# Mutating a minibinder against a glutamine amidotransferase domain

The starting design is a 79-residue minibinder that lies along an exposed strand of its target, a glutamine amidotransferase type-2 domain-containing protein from Sulfuracidifex.

Target sequence: MCRMLAYFGSSSRRLNELISCLKLSSEKDPLNGASHDSGWGYVLIKKDSISYYRSGKPIFKETIPVFLDDEDMIAIFHARKATTGLVGSQFSHPYMETNESGTHFFAHNGTINKRRLAQKMGIEDQGFVDSELAFKYLINTGDIETLKDYTETALNLFYVKIDRYTQEAELRYLNYVAPHHDRPYYHLYIDTSDGIAVYSSSLAYLCKDLSRERVGKGFNSIGKIKVNNSEREIAV

Starting design: MIKIIKVEIKPDEVTITLKGKKRKLKIKIINKENGPPIIIEEDADGEDSSLIMFFFTKERLEKEYEKFLKQIEEEEKKE

Here is the predicted structure of the unmutated complex.
């Protein structure tokens, strides 16, 4: 299971602290001793820019960005631990896809039954990562509740949709843990002391200024920002 | 020391080639008729990474470009 964070706020200092905690947690996870060394990535959304980065290298082996400007932002950072040994920037989260409703970013921690989900979707399960199938299901159907039925360990999500028509980017989280897996390692915590941060539990065991308050149930909005491009298409 | 090797300016594309001590970077800014510009960053050989940037205003593009050059310049000085 991977480690990740999401941020909605305007504090570059807070964001940099969260990223540092993610890097430390990924090198040696305080909850289980694991190293999350199978790549990392991020998306950073501001009113007039988007930055989207993915790498196949460990987050703790690379120079991480330092953000200097205080302005409204949505961010997702994800440090991956592969279960199959497949490593490369194309397997790092967040995933991105543009469809008729907008541009979507998706980061997932946990395990999905990809065979059953592929069958539900009417496609062959050949070479797909389970999180990739979950992403495609969500953006095509909007149906998060059914997706829980295919969850083997956790459906922990950070999700951004940039609406094609309103140009609003909205950040959501989900902390859904399958029965018998509900332990601190699978939890997301929330801290609202400086913007809104939601993150894998491990970060709060290394960074004592972070809250250990578990997020609420549901697929909840953390916040929205309007992207200043009312007549332009976002392209990749 | 970071050195700008080449700047190519086209109606829909600006390409800036930089050379530092450890890396050669190519920054490509693509303006689409109805969309934001895209920056495609390519690192030197052996890098498994991708950076894509979208800029929705000229002001933001110019600001981020200047910061990017300063950041590269400072990294080269520390080494």
């Amino acid at each position: 299971m991977c480690r990740m964070l999401a941020y909605f706020g305007s504090s570059s200092r807070r964001l940099n602290e969260l990223i540092s905690c993610l890097k430390l947690s990924s090198e040696k996870d305080p909850l289980n001793g694991a190293s999350h060394d199978s790549g990392w990535g991020y998306v950073l959304i501001k009113k007039d820019s988007i930055s989207y980065y993915r790498s196949g290298k460990p987050i703790f082996k690379e120079t991480i960005p330092v953000f200097l400007d205080d302005e409204d932002m949505i961010a997702i950072f994800h440090a991956r631990k592969a279960t199959t040994g497949l490593v490369g920037s194309q397997f790092s989260h967040p995933y991105m896809e543009t469809n008729e409703s907008g541009t979507h970013f998706f980061a997932h921690n946990g395990t999905i039954n990809k065979r059953r989900l592929a069958q539900k979707m009417g496609i062959e399960d050949q070479g797909f990562v389970d999180s990739e199938l979950a992403f495609k299901y969500l953006i095509n159907t909007g149906d998060i509740e059914t997706l829980k039925d295919y969850t083997e360990t956790a459906l922990n999500l950070f999700y951004v949709k940039i609406d094609r028509y309103t140009q609003e980017a909205e950040l959501r989280y989900l902390n859904y843990v399958a029965p018998h897996h509900d332990r601190p390692y699978y939890h997301l915590y929330i801290d609202t002391s400086d913007g809104i941060a939601v993150y894998s539990s491990s970060l709060a065991y290394l960074c004592k200024d972070l809250s250990r308050e578990r997020v609420g149930k549901g697929f909840n909005s953390i916040g929205k920002i309007k992207v200043n491009n009312s007549e332009r298409e976002i392209a990749v | 020391m970071i050195k700008i090797i080449k700047v190519e300016i086209k109606p829909d594309e600006v390409t800036i080639t930089l050379k530092g001590k450890k890396r050669k970077l190519k920054i490509k800014i693509i303006n689409k008729e109805n969309g934001p510009p895209i920056i495609i960053e390519e690192d030197a050989d052996g890098e498994d990474s991708s950076l894509i940037m979208f800029f929705f205003t000229k002001e933001r593009l110019e600001k981020e470009y200047e910061k990017f050059l300063k950041q590269i310049e400072e990294e080269e000085k520390k080494e």

Every structure and binding outcome here comes from computation, not experiment.

The binder's fifth strand and flanking loops pair with the target through backbone hydrogen bonds, running from binder Asp48 (with target Gly56) to binder Phe56 (with target Asp48). Binder Phe54 and Phe56 rest against target Ile50 and Ile234, while the binder's helix forms salt bridges with target Asp48, Asp69 and Glu71. Each mutant is compared with the parent sequence, meaning the best design so far.

## D48A/L51A

The prediction for D48A/L51A is greatly impaired binding. In the parent, binder loop residue Asp48 hydrogen-bonds to target Ser89, and strand residue Leu51 leans on target Tyr53. Alanine shortens both side chains, and the mutant cannot be placed reliably. Either mutation could be responsible.

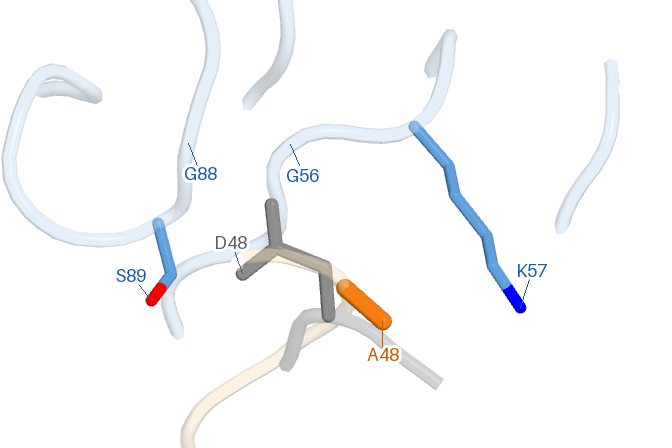
D48A near target Gly56, Lys57, Gly88 and Ser89, with the old side chain gray, the new one orange and target residues blue. Here and below, any dashes link polar atoms that lie close in one sampled model; the description keeps to bonds found in a majority of the models.

## F68I

With F68I, the binder is predicted to perform like the parent sequence. Neither side chain at this helix position keeps steady contact with the target, which fits the result. The parent stays.

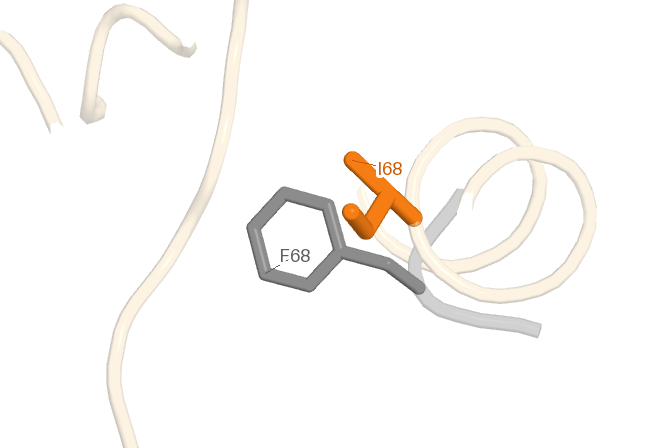
F68I, with no target residue close enough to draw.

## G46E/D48Y

Modelled binding with G46E/D48Y worsens sharply. Binder Gly46 has no steady target partner, whereas binder Asp48 fits against target Gly88 and Ser89. Losing glycine's flexibility or adding a bulky ring might disturb this loop, but there is no dependable mutant complex to check.

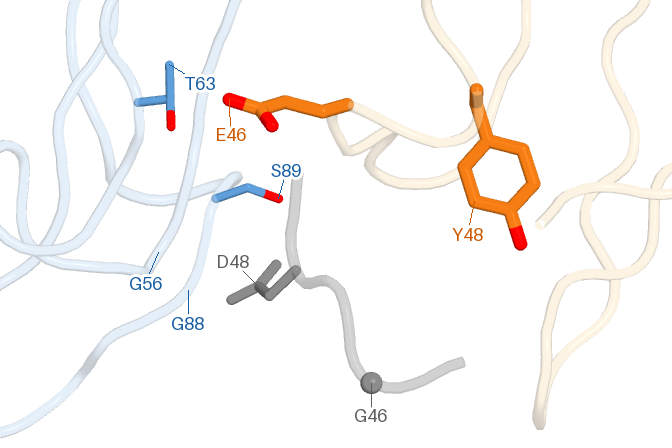
G46E/D48Y laid onto the parent's pose, near target Gly56, Thr63, Gly88 and Ser89.

## F54L/R60M

The binder is modified through F54L/R60M, and its predicted affinity falls steeply. Leucine replaces the strand's ring against target Ile50, Ile234 and Val236, and methionine removes the helix charge that pairs with target Asp48 and Glu71. The mutant's placement is uncertain, and the two effects cannot be separated.

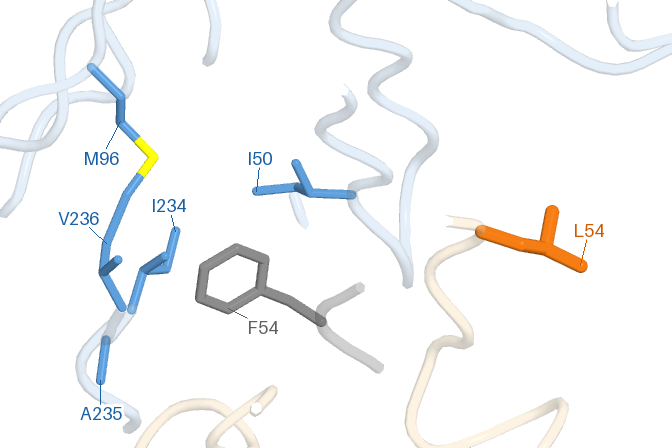
F54L laid onto the parent's pose, near target Ile50, Met96, Ile234, Ala235 and Val236.

## F56S/F68I

Introduced into the parent sequence, F56S/F68I produces a gain in predicted binding. Binder Ser56 gives up the ring's broad contacts but adds a hydrogen bond to target Asp48, while binder Thr57 and Arg60 lose their polar links to that residue. On the helix, Ile68 and Gln71 now meet target Phe67.

Since F68I alone changes little, the gain probably needs serine, by itself or with isoleucine. A small hydroxyl plausibly suits this loop's acidic neighbour. Both mutations are carried forward.

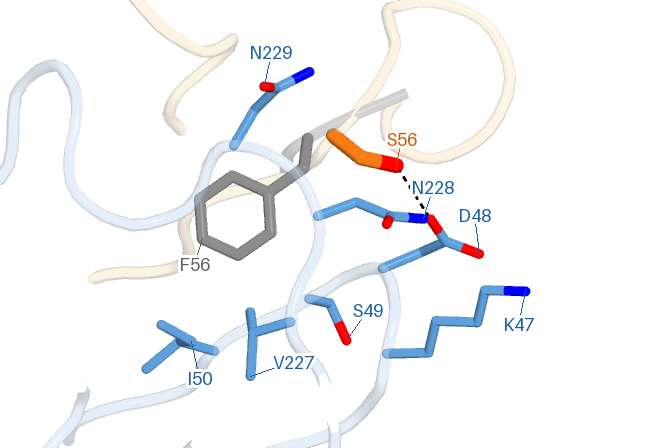
F56S near target Asp48, Ser49, Ile50, Asn228 and Asn229.

## S49D

Computed binding strength for S49D seems level with the parent sequence. The new loop aspartate stays against target Tyr53 and Ser55, adding a hydrogen bond to the tyrosine and a salt bridge to target Lys57. Repulsion from nearby target Glu62 may offset these gains. The mutation is not kept.

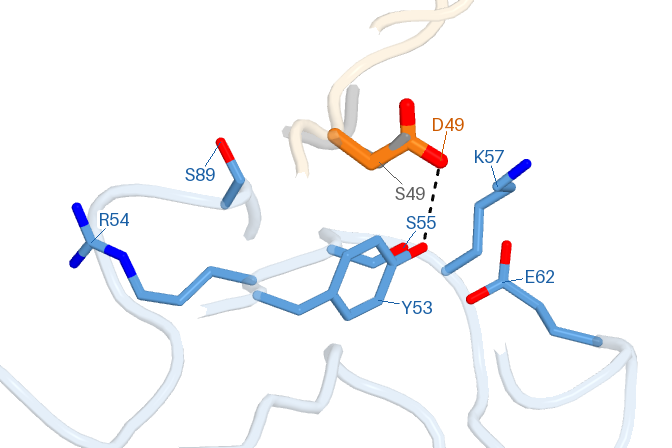
S49D near target Tyr53, Ser55, Lys57 and Glu62.

## D48S/R60K

The prediction for D48S/R60K is improved binding. Binder Ser48 keeps the backbone bond to target Gly56, so aspartate is not essential here. On the helix, Lys60 forms a salt bridge with target Asp48 and avoids arginine's close approach to target Lys46. Better charge pairing may outweigh the helix's lost contacts with target Phe67, although neither mutation is tested alone. Both join the parent sequence.

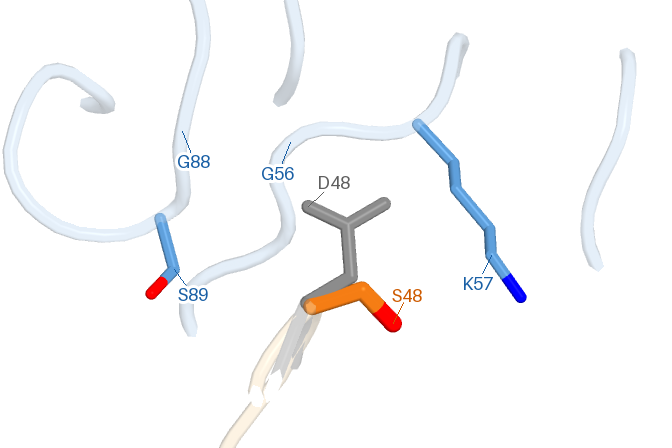
D48S near target Gly56, Lys57, Gly88 and Ser89.

## P36L/L51I

With P36L/L51I, the binder is predicted to underperform the parent sequence by a wide margin. Binder Pro36 only grazes target Ser230, and binder Leu51 rests on target Tyr53. Removing proline may loosen its loop, or isoleucine's branching may fit poorly, but the mutant complex is too uncertain to tell.

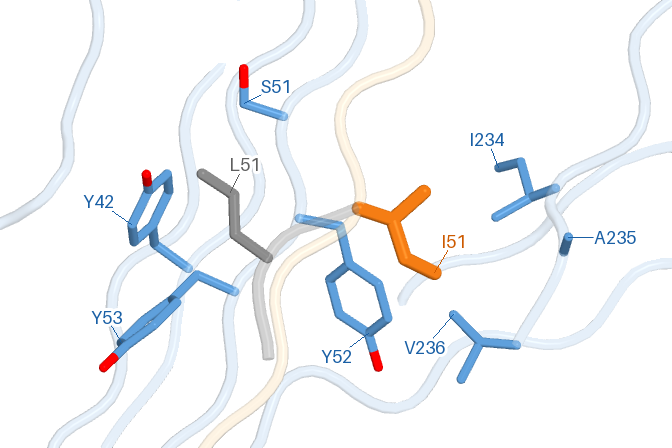
L51I near target Tyr42, Ser51, Tyr52 and Tyr53.

## F54W/F55I

Predicted binding with F54W/F55I worsens greatly. In the parent's pairing strand, Phe54 contacts target Ile50 and Met96, and Phe55 contacts target Ser49. Enlarging one ring and removing the next may spoil that fit, though no reliable arrangement emerges to confirm it.

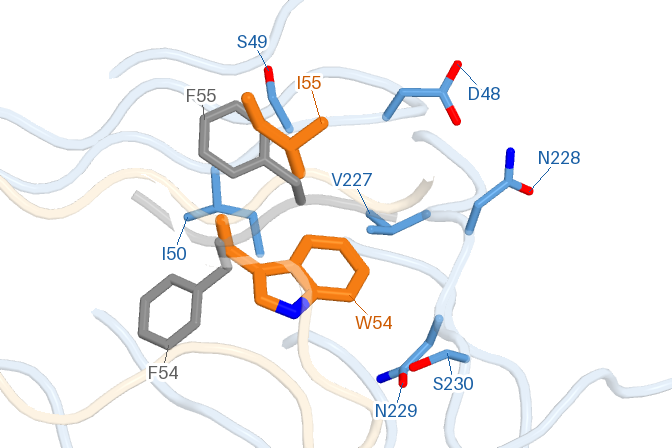
F54W/F55I near target Asp48, Ser49, Ile50, Val227 and Asn229.

## E41I

The binder is modified through E41I, and its expected affinity rises substantially. Glu41, on the binder's fourth strand, has no steady target contact, but isoleucine reaches target Phe67. A nonpolar side chain probably covers this ring better than a carboxylate can.

The binder also shifts. Its Arg23 and Asp43 gain hydrogen bonds to target Thr63, and its Asn34 gains one to target Arg232, while its Ser48 and Ser50 lose their backbone pairing. This mutant becomes the parent sequence.

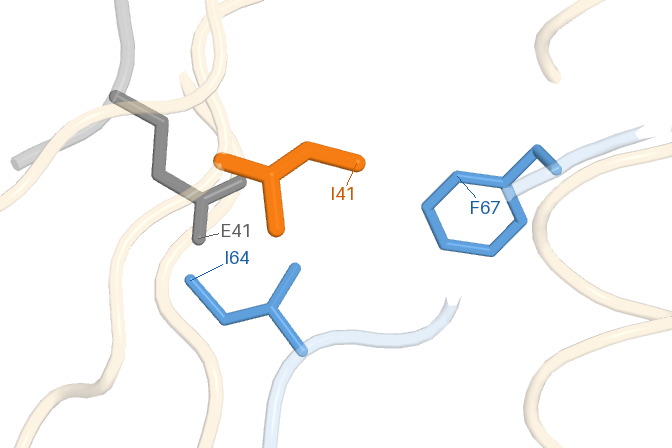
E41I near target Ile64 and Phe67.

## P36Q

Introduced into the parent sequence, P36Q produces a loss in modelled binding. The loop proline lies against target Arg232, whereas glutamine meets target Asn229. The binder shifts, regaining its earlier backbone pairing but separating its Ile41 from target Phe67. This suggests that the longer pairing is worth less than the contacts it displaces.

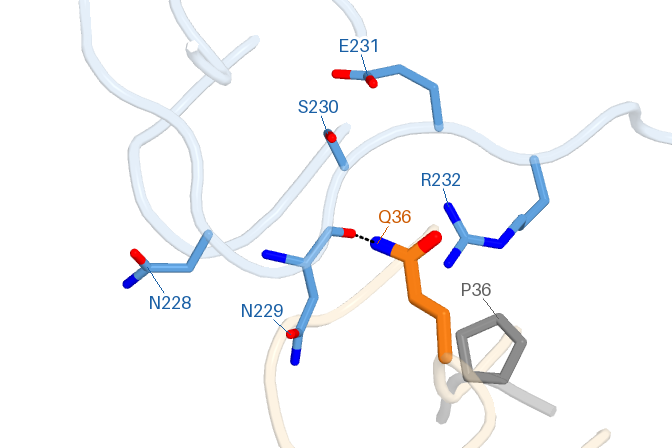
P36Q near target Asn229, Ser230 and Arg232.

## I52T/F54H

Predicted binding strength for I52T/F54H seems level with the parent sequence. Both strand positions keep their backbone bonds, to target Tyr52 and Ile50 respectively. Histidine still presents a ring to target Ile234 and adds hydrogen bonds to the backbone of target Glu233 and Ala235, without net benefit for the pair. The parent stays.

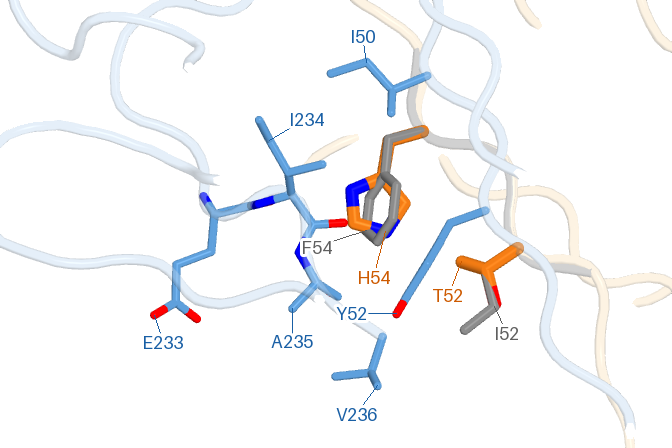
I52T/F54H near target Ile50, Tyr52, Glu233, Ile234 and Ala235.

## M53L

The prediction for M53L is essentially unaltered binding. On the pairing strand, leucine retains methionine's contact with target Ser51 but no longer reaches target Phe67. Other binder side chains around that ring may make this contact dispensable. Methionine is retained.

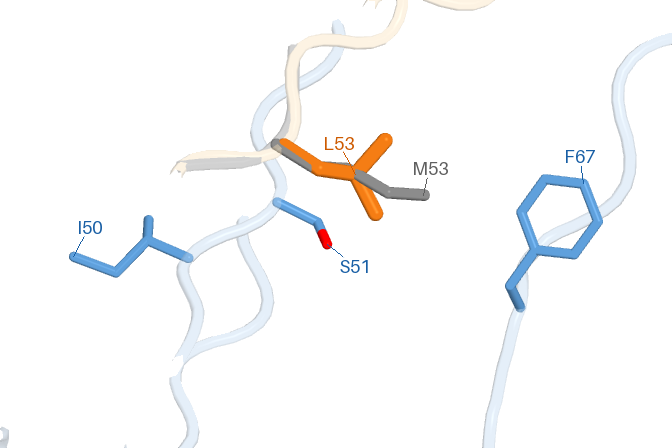
M53L near target Ile50, Ser51 and Phe67.

## I68T

With I68T, the binder is expected to fall far short of the parent sequence. This helix position still touches target Phe67, but threonine is smaller and more polar, probably a poorer partner for the ring. Binder Met53 also loses that ring, and binder Asn34 and Pro36 lose target Arg232.

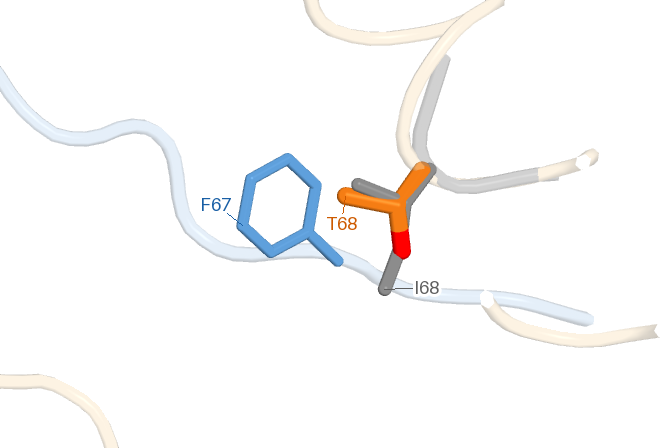
I68T beside target Phe67.

## F54D/K67G

Computed binding with F54D/K67G worsens severely. Aspartate puts a charge where the strand's ring met target Ile234. Glycine removes the salt bridge to target Asp69 and may weaken the binder's helix. Either could explain why no trustworthy complex is obtained.

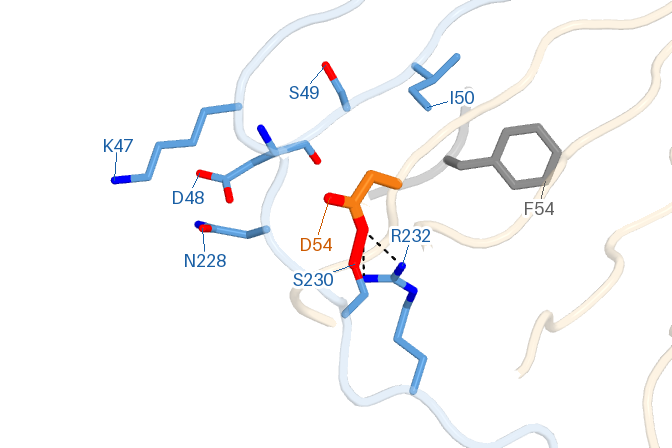
F54D near target Asp48, Ser49, Ile50 and Arg232.

## D43S/E64Q

The binder is modified through D43S/E64Q, and its predicted affinity holds steady. On the fourth strand, serine keeps contact with target Ile64 but loses aspartate's bonds to target Lys57 and Thr63. On the helix, glutamine removes a negative charge near target Asp69. Loss and relief may cancel, and neither mutation is kept.

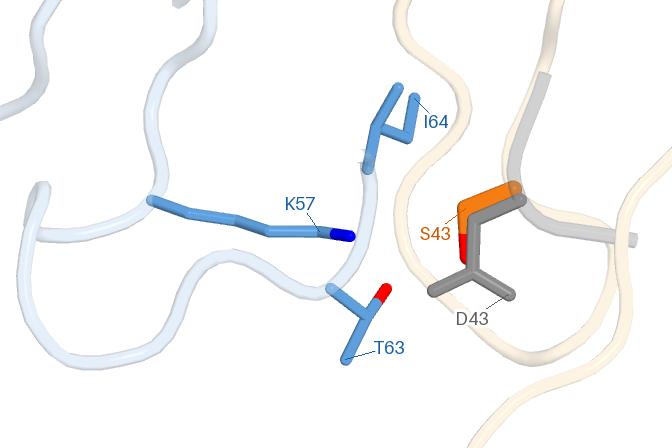
D43S near target Lys57, Thr63 and Ile64.

## P36F/I52T

Introduced into the parent sequence, P36F/I52T produces no net change in predicted binding. Threonine preserves the strand's backbone bond to target Tyr52. Phenylalanine reaches target Asn229 and, unlike glutamine at this loop position, keeps contact with target Arg232, which may explain why it is tolerated. The parent is unchanged.

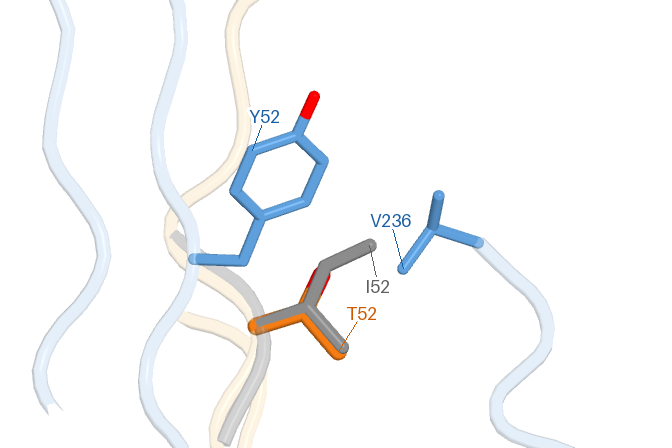
I52T near target Tyr52 and Val236.

## N34W/I41W

Modelled binding strength for N34W/I41W seems far lower than for the parent sequence. Binder Trp34 loses the loop's bond to target Arg232, and binder Trp41 meets target Pro65 instead of Phe67. Links to target Lys57 and Thr63 also disappear. The rings may be too large, though neither is tested alone.

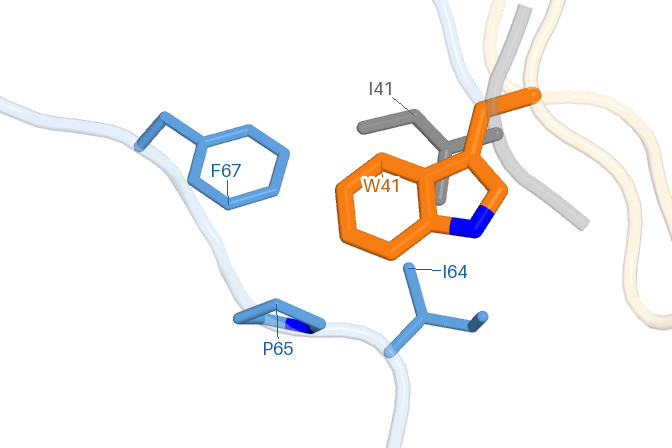
I41W near target Ile64, Pro65 and Phe67.

## What this target wants from a binder

The best design in the series carries E41I/D48S/F56S/R60K/F68I. Its interface is modelled with confidence, and its predicted binding is far better than that of the start.

Final design: MIKIIKVEIKPDEVTITLKGKKRKLKIKIINKENGPPIIIIEDADGESSSLIMFFSTKEKLEKEYEKILKQIEEEEKKE

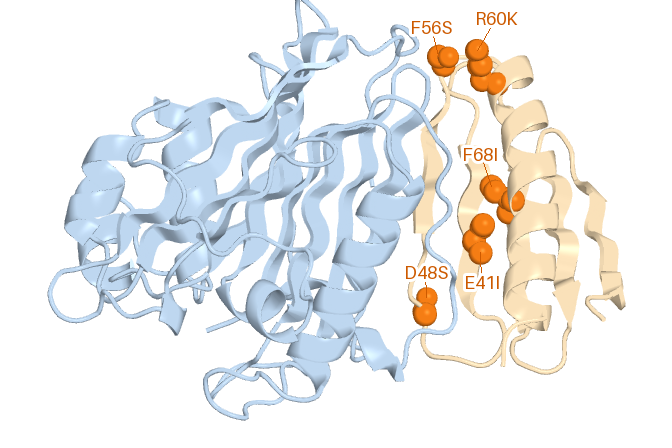
The whole final complex, with the target pale blue, the binder pale orange and side chains that differ from the start as orange spheres.

The predictions favor a binder that pairs its backbone at positions 52, 54 and 56 with target Tyr52, Ile50 and Asp48, and surrounds target Phe67 with nonpolar side chains. Binder Ile41 and Ile68 have the clearest support from single mutations, and binder Leu51, Met53 and Ile72 share that patch.

Around it, the favored design uses matched polar groups: binder Ser56 and Lys60 face target Asp48, and binder Lys67 faces target Asp69. A modest ring, phenylalanine or histidine, appears to suit binder position 54, while proline or phenylalanine at binder position 36 maintains contact with target Arg232.

The predictions argue against glutamate at binder position 41, threonine at 68 and glutamine at 36. Less certainly, because the mutations come in pairs, they disfavor replacing Leu51, placing tryptophan at 34 or 41, and using leucine, tryptophan or aspartate at 54. Extra hydrogen bonds or salt bridges alone do not ensure a predicted gain.